Biochemist: What surface of the target does this nanobody cover?

Structural biologist: A face of beta strands and neighbouring loops, mixing hydrophobic, small polar and charged side chains. The target is a UBA/THIF-type NAD/FAD binding protein (MOCS3, UBA4, moeB) from Nitrososphaerota, possibly just one domain of it. All structures and binding outcomes here are computed, with no experiment behind them.

Biochemist: Here are the sequences, numbered straight along each chain, with no antibody scheme.

Target: MCGRNRGKRTFSVTPTYHVALNVDDITSIAKDRGFIVENLGDLGISMRTNDISVSFMKSGSAVLVGPKDEQEATSLYKDLLGVKSIITEHKNI

Starting nanobody: QVQLVESGGGLVQAGGSLRLSCAASGFTNPPVIMAWYRQAPGKEREWVAAIFLFNDEIKYADSVKGRFTISRDNAKNTVYLQMNSLKPEDTAVYYCYVYAFDSYWGQGTQVTVSA

In silico complex, binder last:
Amino acid sequence: MCGRNRGKRTFSVTPTYHVALNVDDITSIAKDRGFIVENLGDLGISMRTNDISVSFMKSGSAVLVGPKDEQEATSLYKDLLGVKSIITEHKNI
Amino acid sequence: QVQLVESGGGLVQAGGSLRLSCAASGFTNPPVIMAWYRQAPGKEREWVAAIFLFNDEIKYADSVKGRFTISRDNAKNTVYLQMNSLKPEDTAVYYCYVYAFDSYWGQGTQVTVSA
């Protein structure tokens, strides 16, 4: 378990198909949930609170730091995308 | 305390090469993204090259593809930017960027490409 003393657990979530990100929609949802948002241009978008950090790539893949387990990471992923249901894969590279 | 130490900038003639280095230290959370940005006078800061450390995916801005190569040394937490076939349009302050729960920016290193 990486980072338990000072770091946090890291999760990767990948949709099973390419998802065109709407940066404005994700930003609005993230800010409503208390995230500080940083637009990374063509790389994607990152956002954080004191406890949680999320980085979306333009493809819809994301890395989440701070959720307690995979279920929480997936739930947060869906919430930030503004979808109730999406088929995802939790693959390593 | 997080530190980003950039080096390798300088003056070079068009067609020349430079190698930038950014040594990163002091992280409590593992880095997720390491990247280079640049800012020319009178322009907005723009992304140049990045590595997503989770899957080692590498991306380049169209203006530098085929000329610049980003790489890293995991043992030293160091990211490099090899810049070949430099053009006057590449003249800018180059910034190291690391995302590791928070965003961290280096102080920048000047690259000047003369005609």

Each design is compared with the running best, initially this nanobody. Its F54, in CDR2, rests against target S12, V63 and I93. Is binding better or worse with F54L?

Structural biologist: Most likely neither. Leucine keeps target V63 and picks up T10, so a smaller hydrophobic side chain seems adequate.

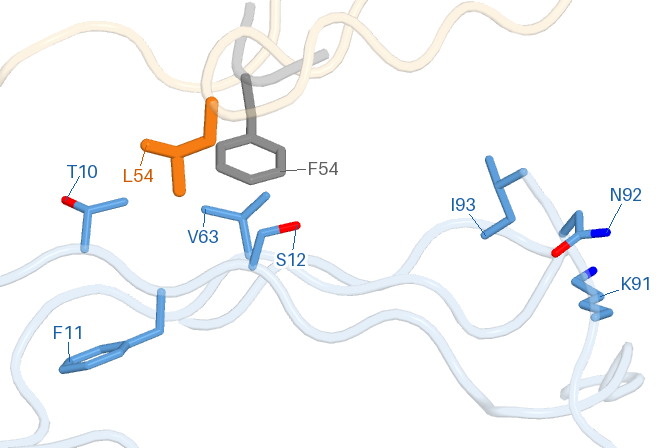
F54L near target T10, S12, V63 and I93, with the old side chain gray, the new one orange and target residues blue. Throughout, dashed lines are the polar contacts of just the one model drawn; only those that persist from model to model count as bonds in the text.

Biochemist: F101, in CDR3, lies against target K8, N50 to S53, and V65. How is binding affected by F101H?

Structural biologist: It isn't, really, in the prediction. Histidine shifts to target R48, packing there and hydrogen bonding to R48 and the T49 backbone. These polar contacts may offset the lost packing.

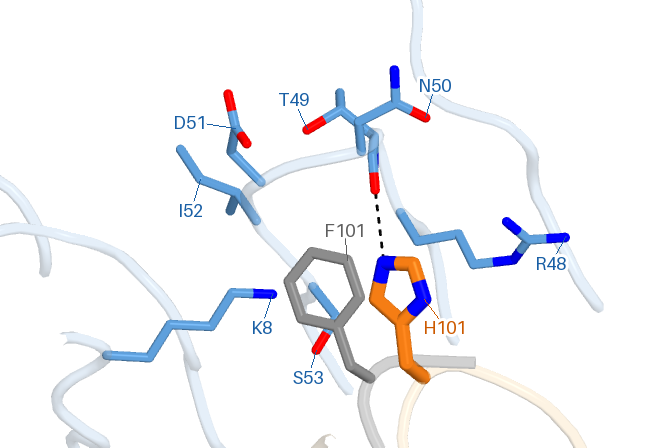
F101H with target K8 and R48 to S53.

Biochemist: T28, in CDR1, touches target R6. Does T28M improve binding?

Structural biologist: No, it's predicted to be roughly neutral. Methionine finds no lasting partner, which suggests the contact with target R6 is dispensable.

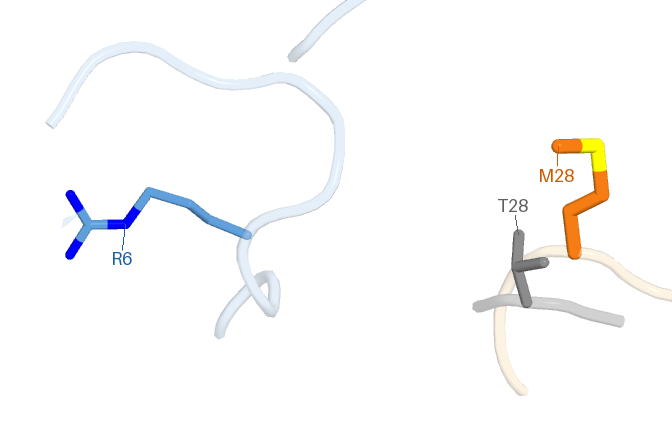
T28M beside target R6.

Biochemist: F52, in CDR2, sits on target L43 and M57. Does F52N make things better or worse?

Structural biologist: Neither, by the prediction. Asparagine only grazes target V63, while binder F54 gains a contact with target T10. The ring at 52 apparently isn't essential.

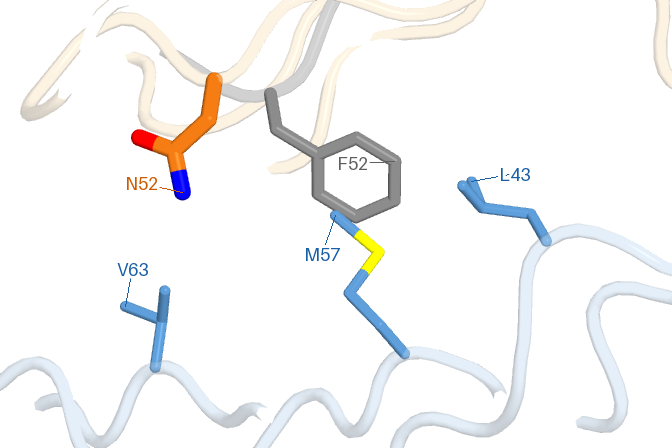
F52N with target L43, M57 and V63.

Biochemist: In CDR1, N29 touches target G7 and hydrogen bonds to the K8 backbone, while I33 brushes target S55. What does N29L+I33V do to binding?

Structural biologist: It's predicted to weaken greatly, and the nanobody has no reliable placement. Leucine can't make that side-chain hydrogen bond, and valine might alter the loop's support, but I can't separate their effects.

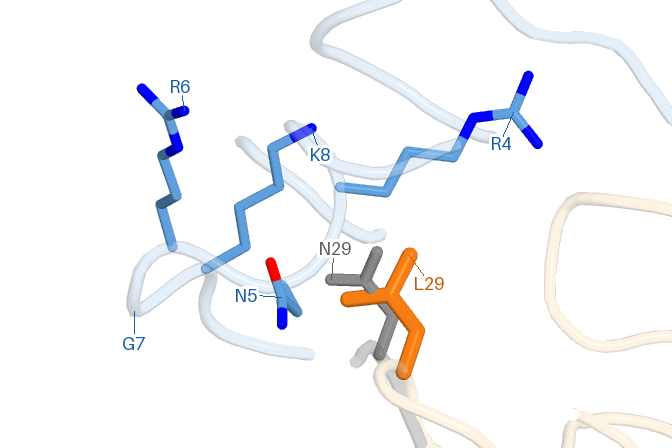
N29L with target R4 to K8.

Biochemist: Does N29Q, at that same contact with target G7 and K8, improve binding?

Structural biologist: No, it's expected to be about neutral. Glutamine barely reaches target K8 and V65. The backbone hydrogen bond seems expendable, so its loss alone is a poor explanation for N29L+I33V.

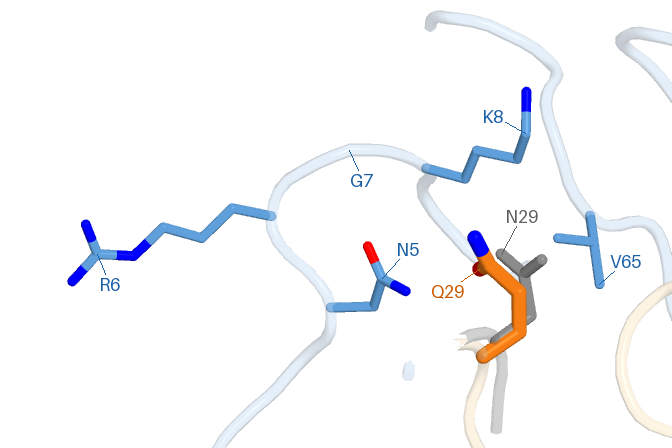
N29Q with target G7, K8 and V65.

Biochemist: Y97, in CDR3, leans on target L40. Better or worse with Y97E?

Structural biologist: Worse, most likely. No convincing binding arrangement emerges. A carboxylate would sit beside hydrophobic L40 and acidic E38 of the target, plausibly bringing both a desolvation cost and repulsion.

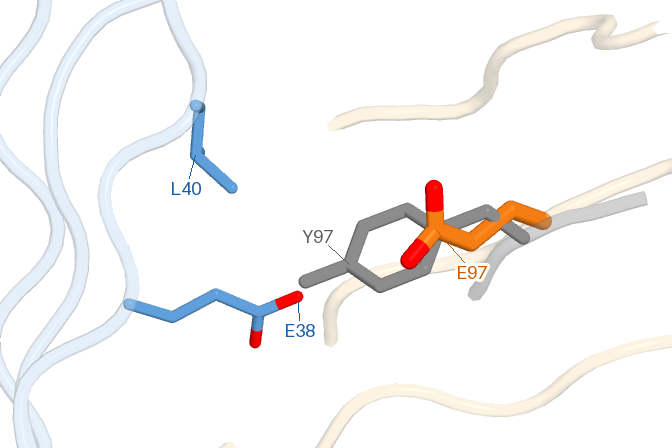
Y97E near target E38 and L40.

Biochemist: N55, in CDR2, has no consistent contact with the target. How does N55D affect binding?

Structural biologist: Negatively, in the prediction, with the docking left uncertain. The contacts don't explain it, though the added charge might disturb the loop.

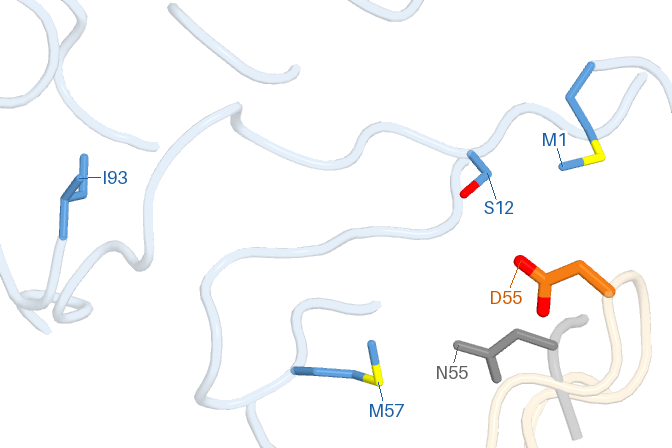
N55D with target M1, S12, M57 and I93.

Biochemist: Back to binder Y97, on target L40. Does Y97Q improve binding?

Structural biologist: No, the computed result is roughly neutral. Glutamine just brushes target E38. Binder Y99 and S103 lose hydrogen bonds, while binder P30 and E57 gain contacts. Since glutamine resembles glutamate without the charge, the charge probably accounts for the Y97E result.

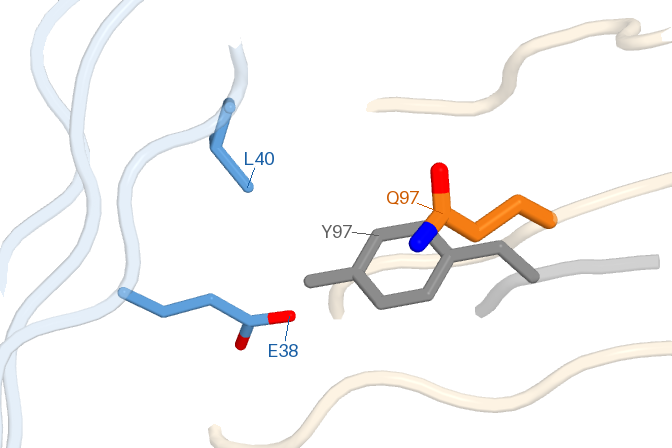
Y97Q near target E38 and L40.

Biochemist: S103, in CDR3, hydrogen bonds to target E38. Is S103E better or worse for binding?

Structural biologist: Worse, most likely, and the complex can't be modelled with confidence. Swapping a hydrogen-bond donor for a carboxylate presumably sets like charges against each other at target E38.

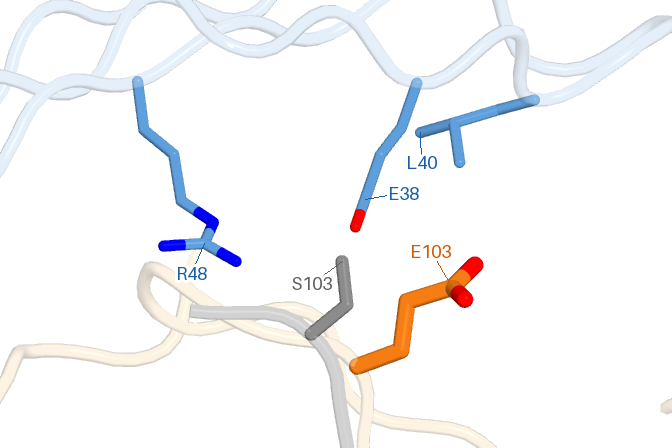
S103E with target E38, L40 and R48.

Biochemist: E57, in CDR2, lightly touches target M57. How is binding affected by E57F?

Structural biologist: Negatively, according to the prediction, which gives no dependable placement. An aromatic ring often suits methionine, so the contacts offer no clear reason. The bulk may be hard to accommodate.

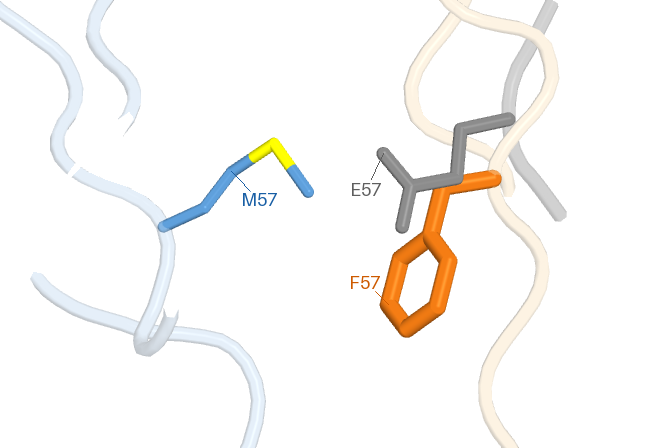
E57F beside target M57.

Biochemist: Binder F54 meets target S12, V63 and I93, and binder F101 meets target K8, N50 to S53, and V65. Does F54H+F101N improve binding?

Structural biologist: No, it's predicted to make binding worse, with no clear binding mode. Making both positions smaller and more polar may sacrifice too much packing, but neither change is tested alone.

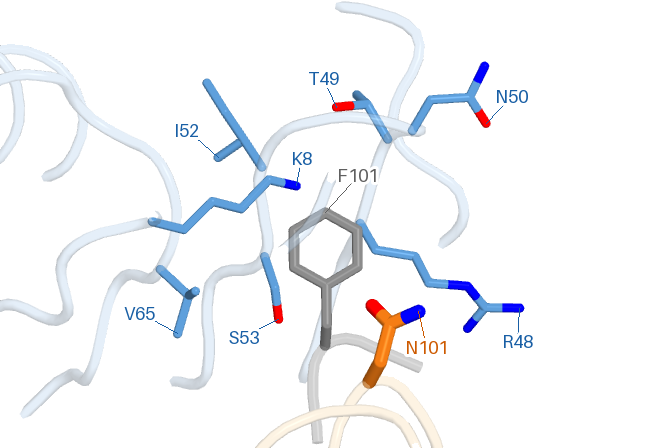
F101N with target K8, R48, N50, I52, S53 and V65.

Biochemist: Binder F52 covers target L43 and M57, near F54 on target S12, V63 and I93. Better or worse with F52I+F54Y?

Structural biologist: Most likely neither. Isoleucine keeps target M57, and tyrosine lies along target T10, F11 and S12. It looks like an even trade of contacts, so the starting nanobody remains the running best.

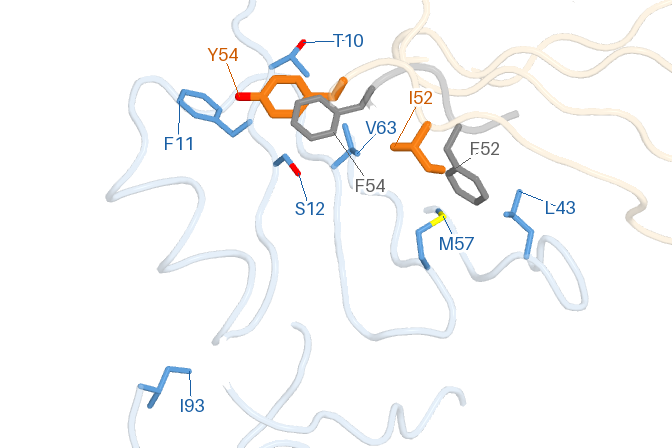
F52I+F54Y with target T10 to S12, L43, M57 and V63.

Biochemist: Y99, in CDR3, packs against target S46 and S55 and hydrogen bonds to S53. How does Y99R affect binding?

Structural biologist: Positively, and by a large predicted margin. Arginine hydrogen bonds to target S46, S53, S55 and the M47 backbone. Its long reach and donor-rich guanidinium probably suit these clustered oxygens better than tyrosine's hydroxyl does. Binder F101 also gains packing on target R48, and binder W105 a hydrogen bond to target E38. This becomes the running best.

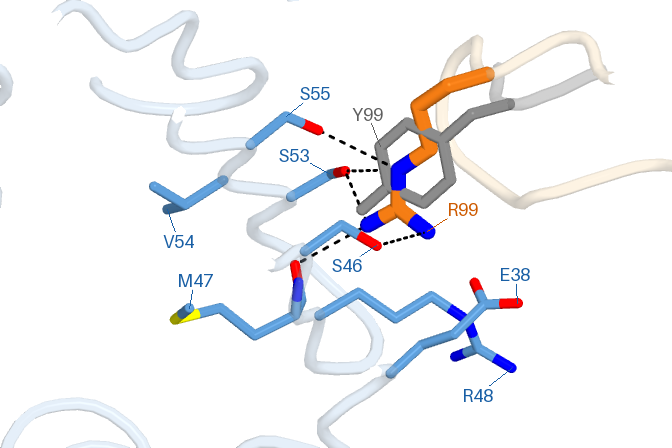
Y99R with target S46, M47, S53 and S55.

Biochemist: With Y99R in place, V32 in CDR1 touches target V63. Does V32I improve binding?

Structural biologist: Yes, the prediction improves. Isoleucine stays on target V63, and its extra carbon may make a snugger fit. Binder R99 adds a hydrogen bond to the target's V54 backbone, though binder F54 leaves target S12. The running best is now V32I+Y99R.

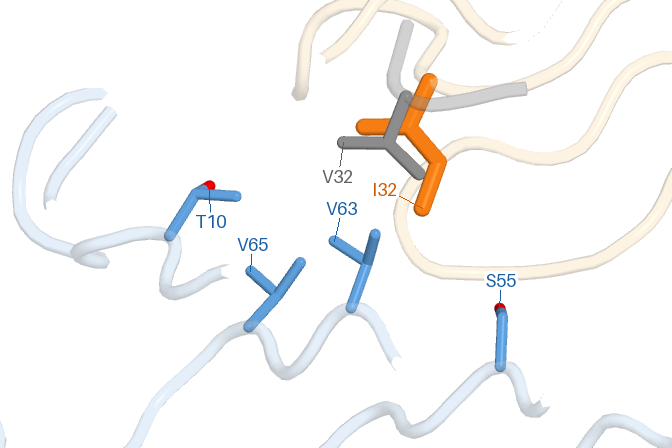
V32I with target T10, S55, V63 and V65.

Biochemist: Binder F101 now contacts target K8, R48, N50 to S53, and V65, with a backbone hydrogen bond to S53. Is binding better or worse with F101G?

Structural biologist: Much worse, most likely. The nanobody no longer settles convincingly on the target. Glycine removes the side chain and may loosen CDR3. Given that histidine is tolerated in the starting nanobody, this position seems to need some bulk, perhaps a ring.

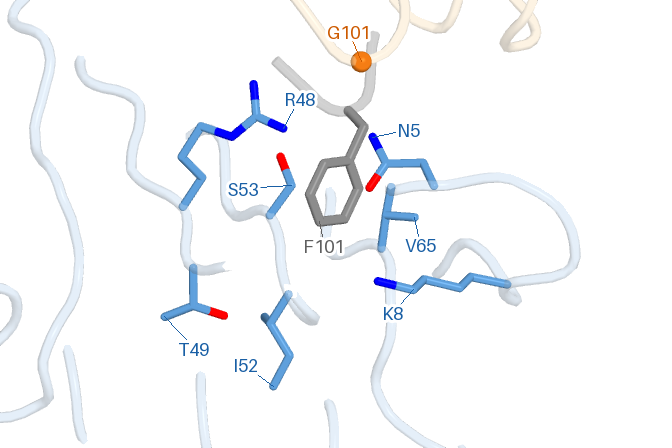
F101G with target K8, R48, I52, S53 and V65.

Biochemist: In the running best, F52 sits on target L43 and M57, and F54 on target M57, V63 and I93. How is binding affected by F52I+F54Y here?

Structural biologist: Positively, in the prediction, so both changes are kept. Isoleucine holds target M57, and tyrosine moves to target T10 and S12. Binder I33 gains target M57, and binder A50 picks up target L43 as binder Y37 leaves it. The same pair is neutral in the starting nanobody, so its benefit seems to depend on V32I, Y99R or both, perhaps through a subtly different seating. Neither member of the pair can take the credit alone.

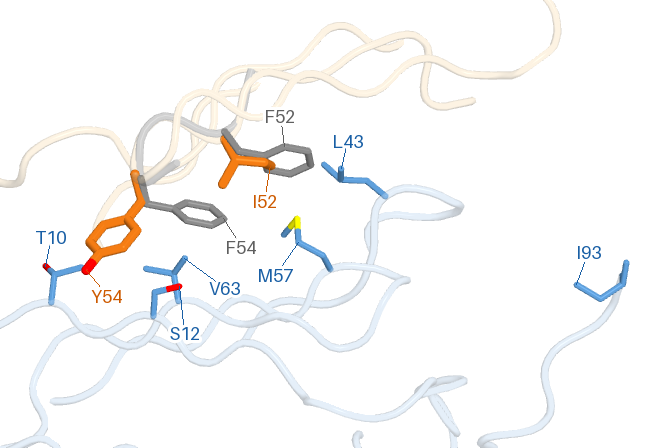
F52I+F54Y with target T10, S12, L43, M57 and V63.

Biochemist: Which design is best overall?

Structural biologist: V32I+F52I+F54Y+Y99R. Its interface is modelled with confidence, and it is predicted to bind far better than the starting nanobody.

Final nanobody: QVQLVESGGGLVQAGGSLRLSCAASGFTNPPIIMAWYRQAPGKEREWVAAIILYNDEIKYADSVKGRFTISRDNAKNTVYLQMNSLKPEDTAVYYCYVRAFDSYWGQGTQVTVSA

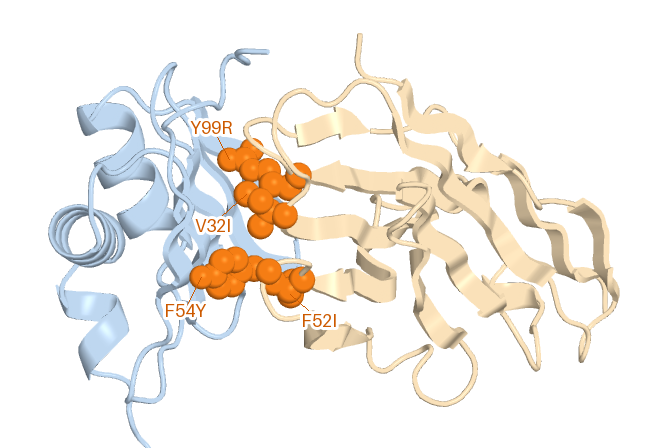
The final complex, with the target pale blue, the binder pale orange and the side chains of V32I+F52I+F54Y+Y99R as orange spheres.

Biochemist: So what does this target want from a binder?

Structural biologist: The predictions favor arginine at binder position 99, donating hydrogen bonds to target S46, S53, S55 and the nearby backbone. Next to it, they favor a bulky ring at 101, against the target's R48 to S53 stretch and V65.

They also favor hydrophobic cover for the target's exposed nonpolar residues: binder I32 on target V63, binder I33 and I52 on target M57, and binder W47 and A50 on target L43. Binder Y37 and Y97 cover target L40, and binder Y54 lies on target T10 and S12. The I52 and Y54 pair helps only in the design already carrying I32 and R99. Among the charged target residues, R48 forms a salt bridge with binder D102, and E38 accepts hydrogen bonds from binder S103 and W105.

The predictions argue against acidic side chains at binder 97 and 103, near target E38, and against glycine at 101. They also disfavor N55D, E57F, N29L+I33V and F54H+F101N, for less certain reasons.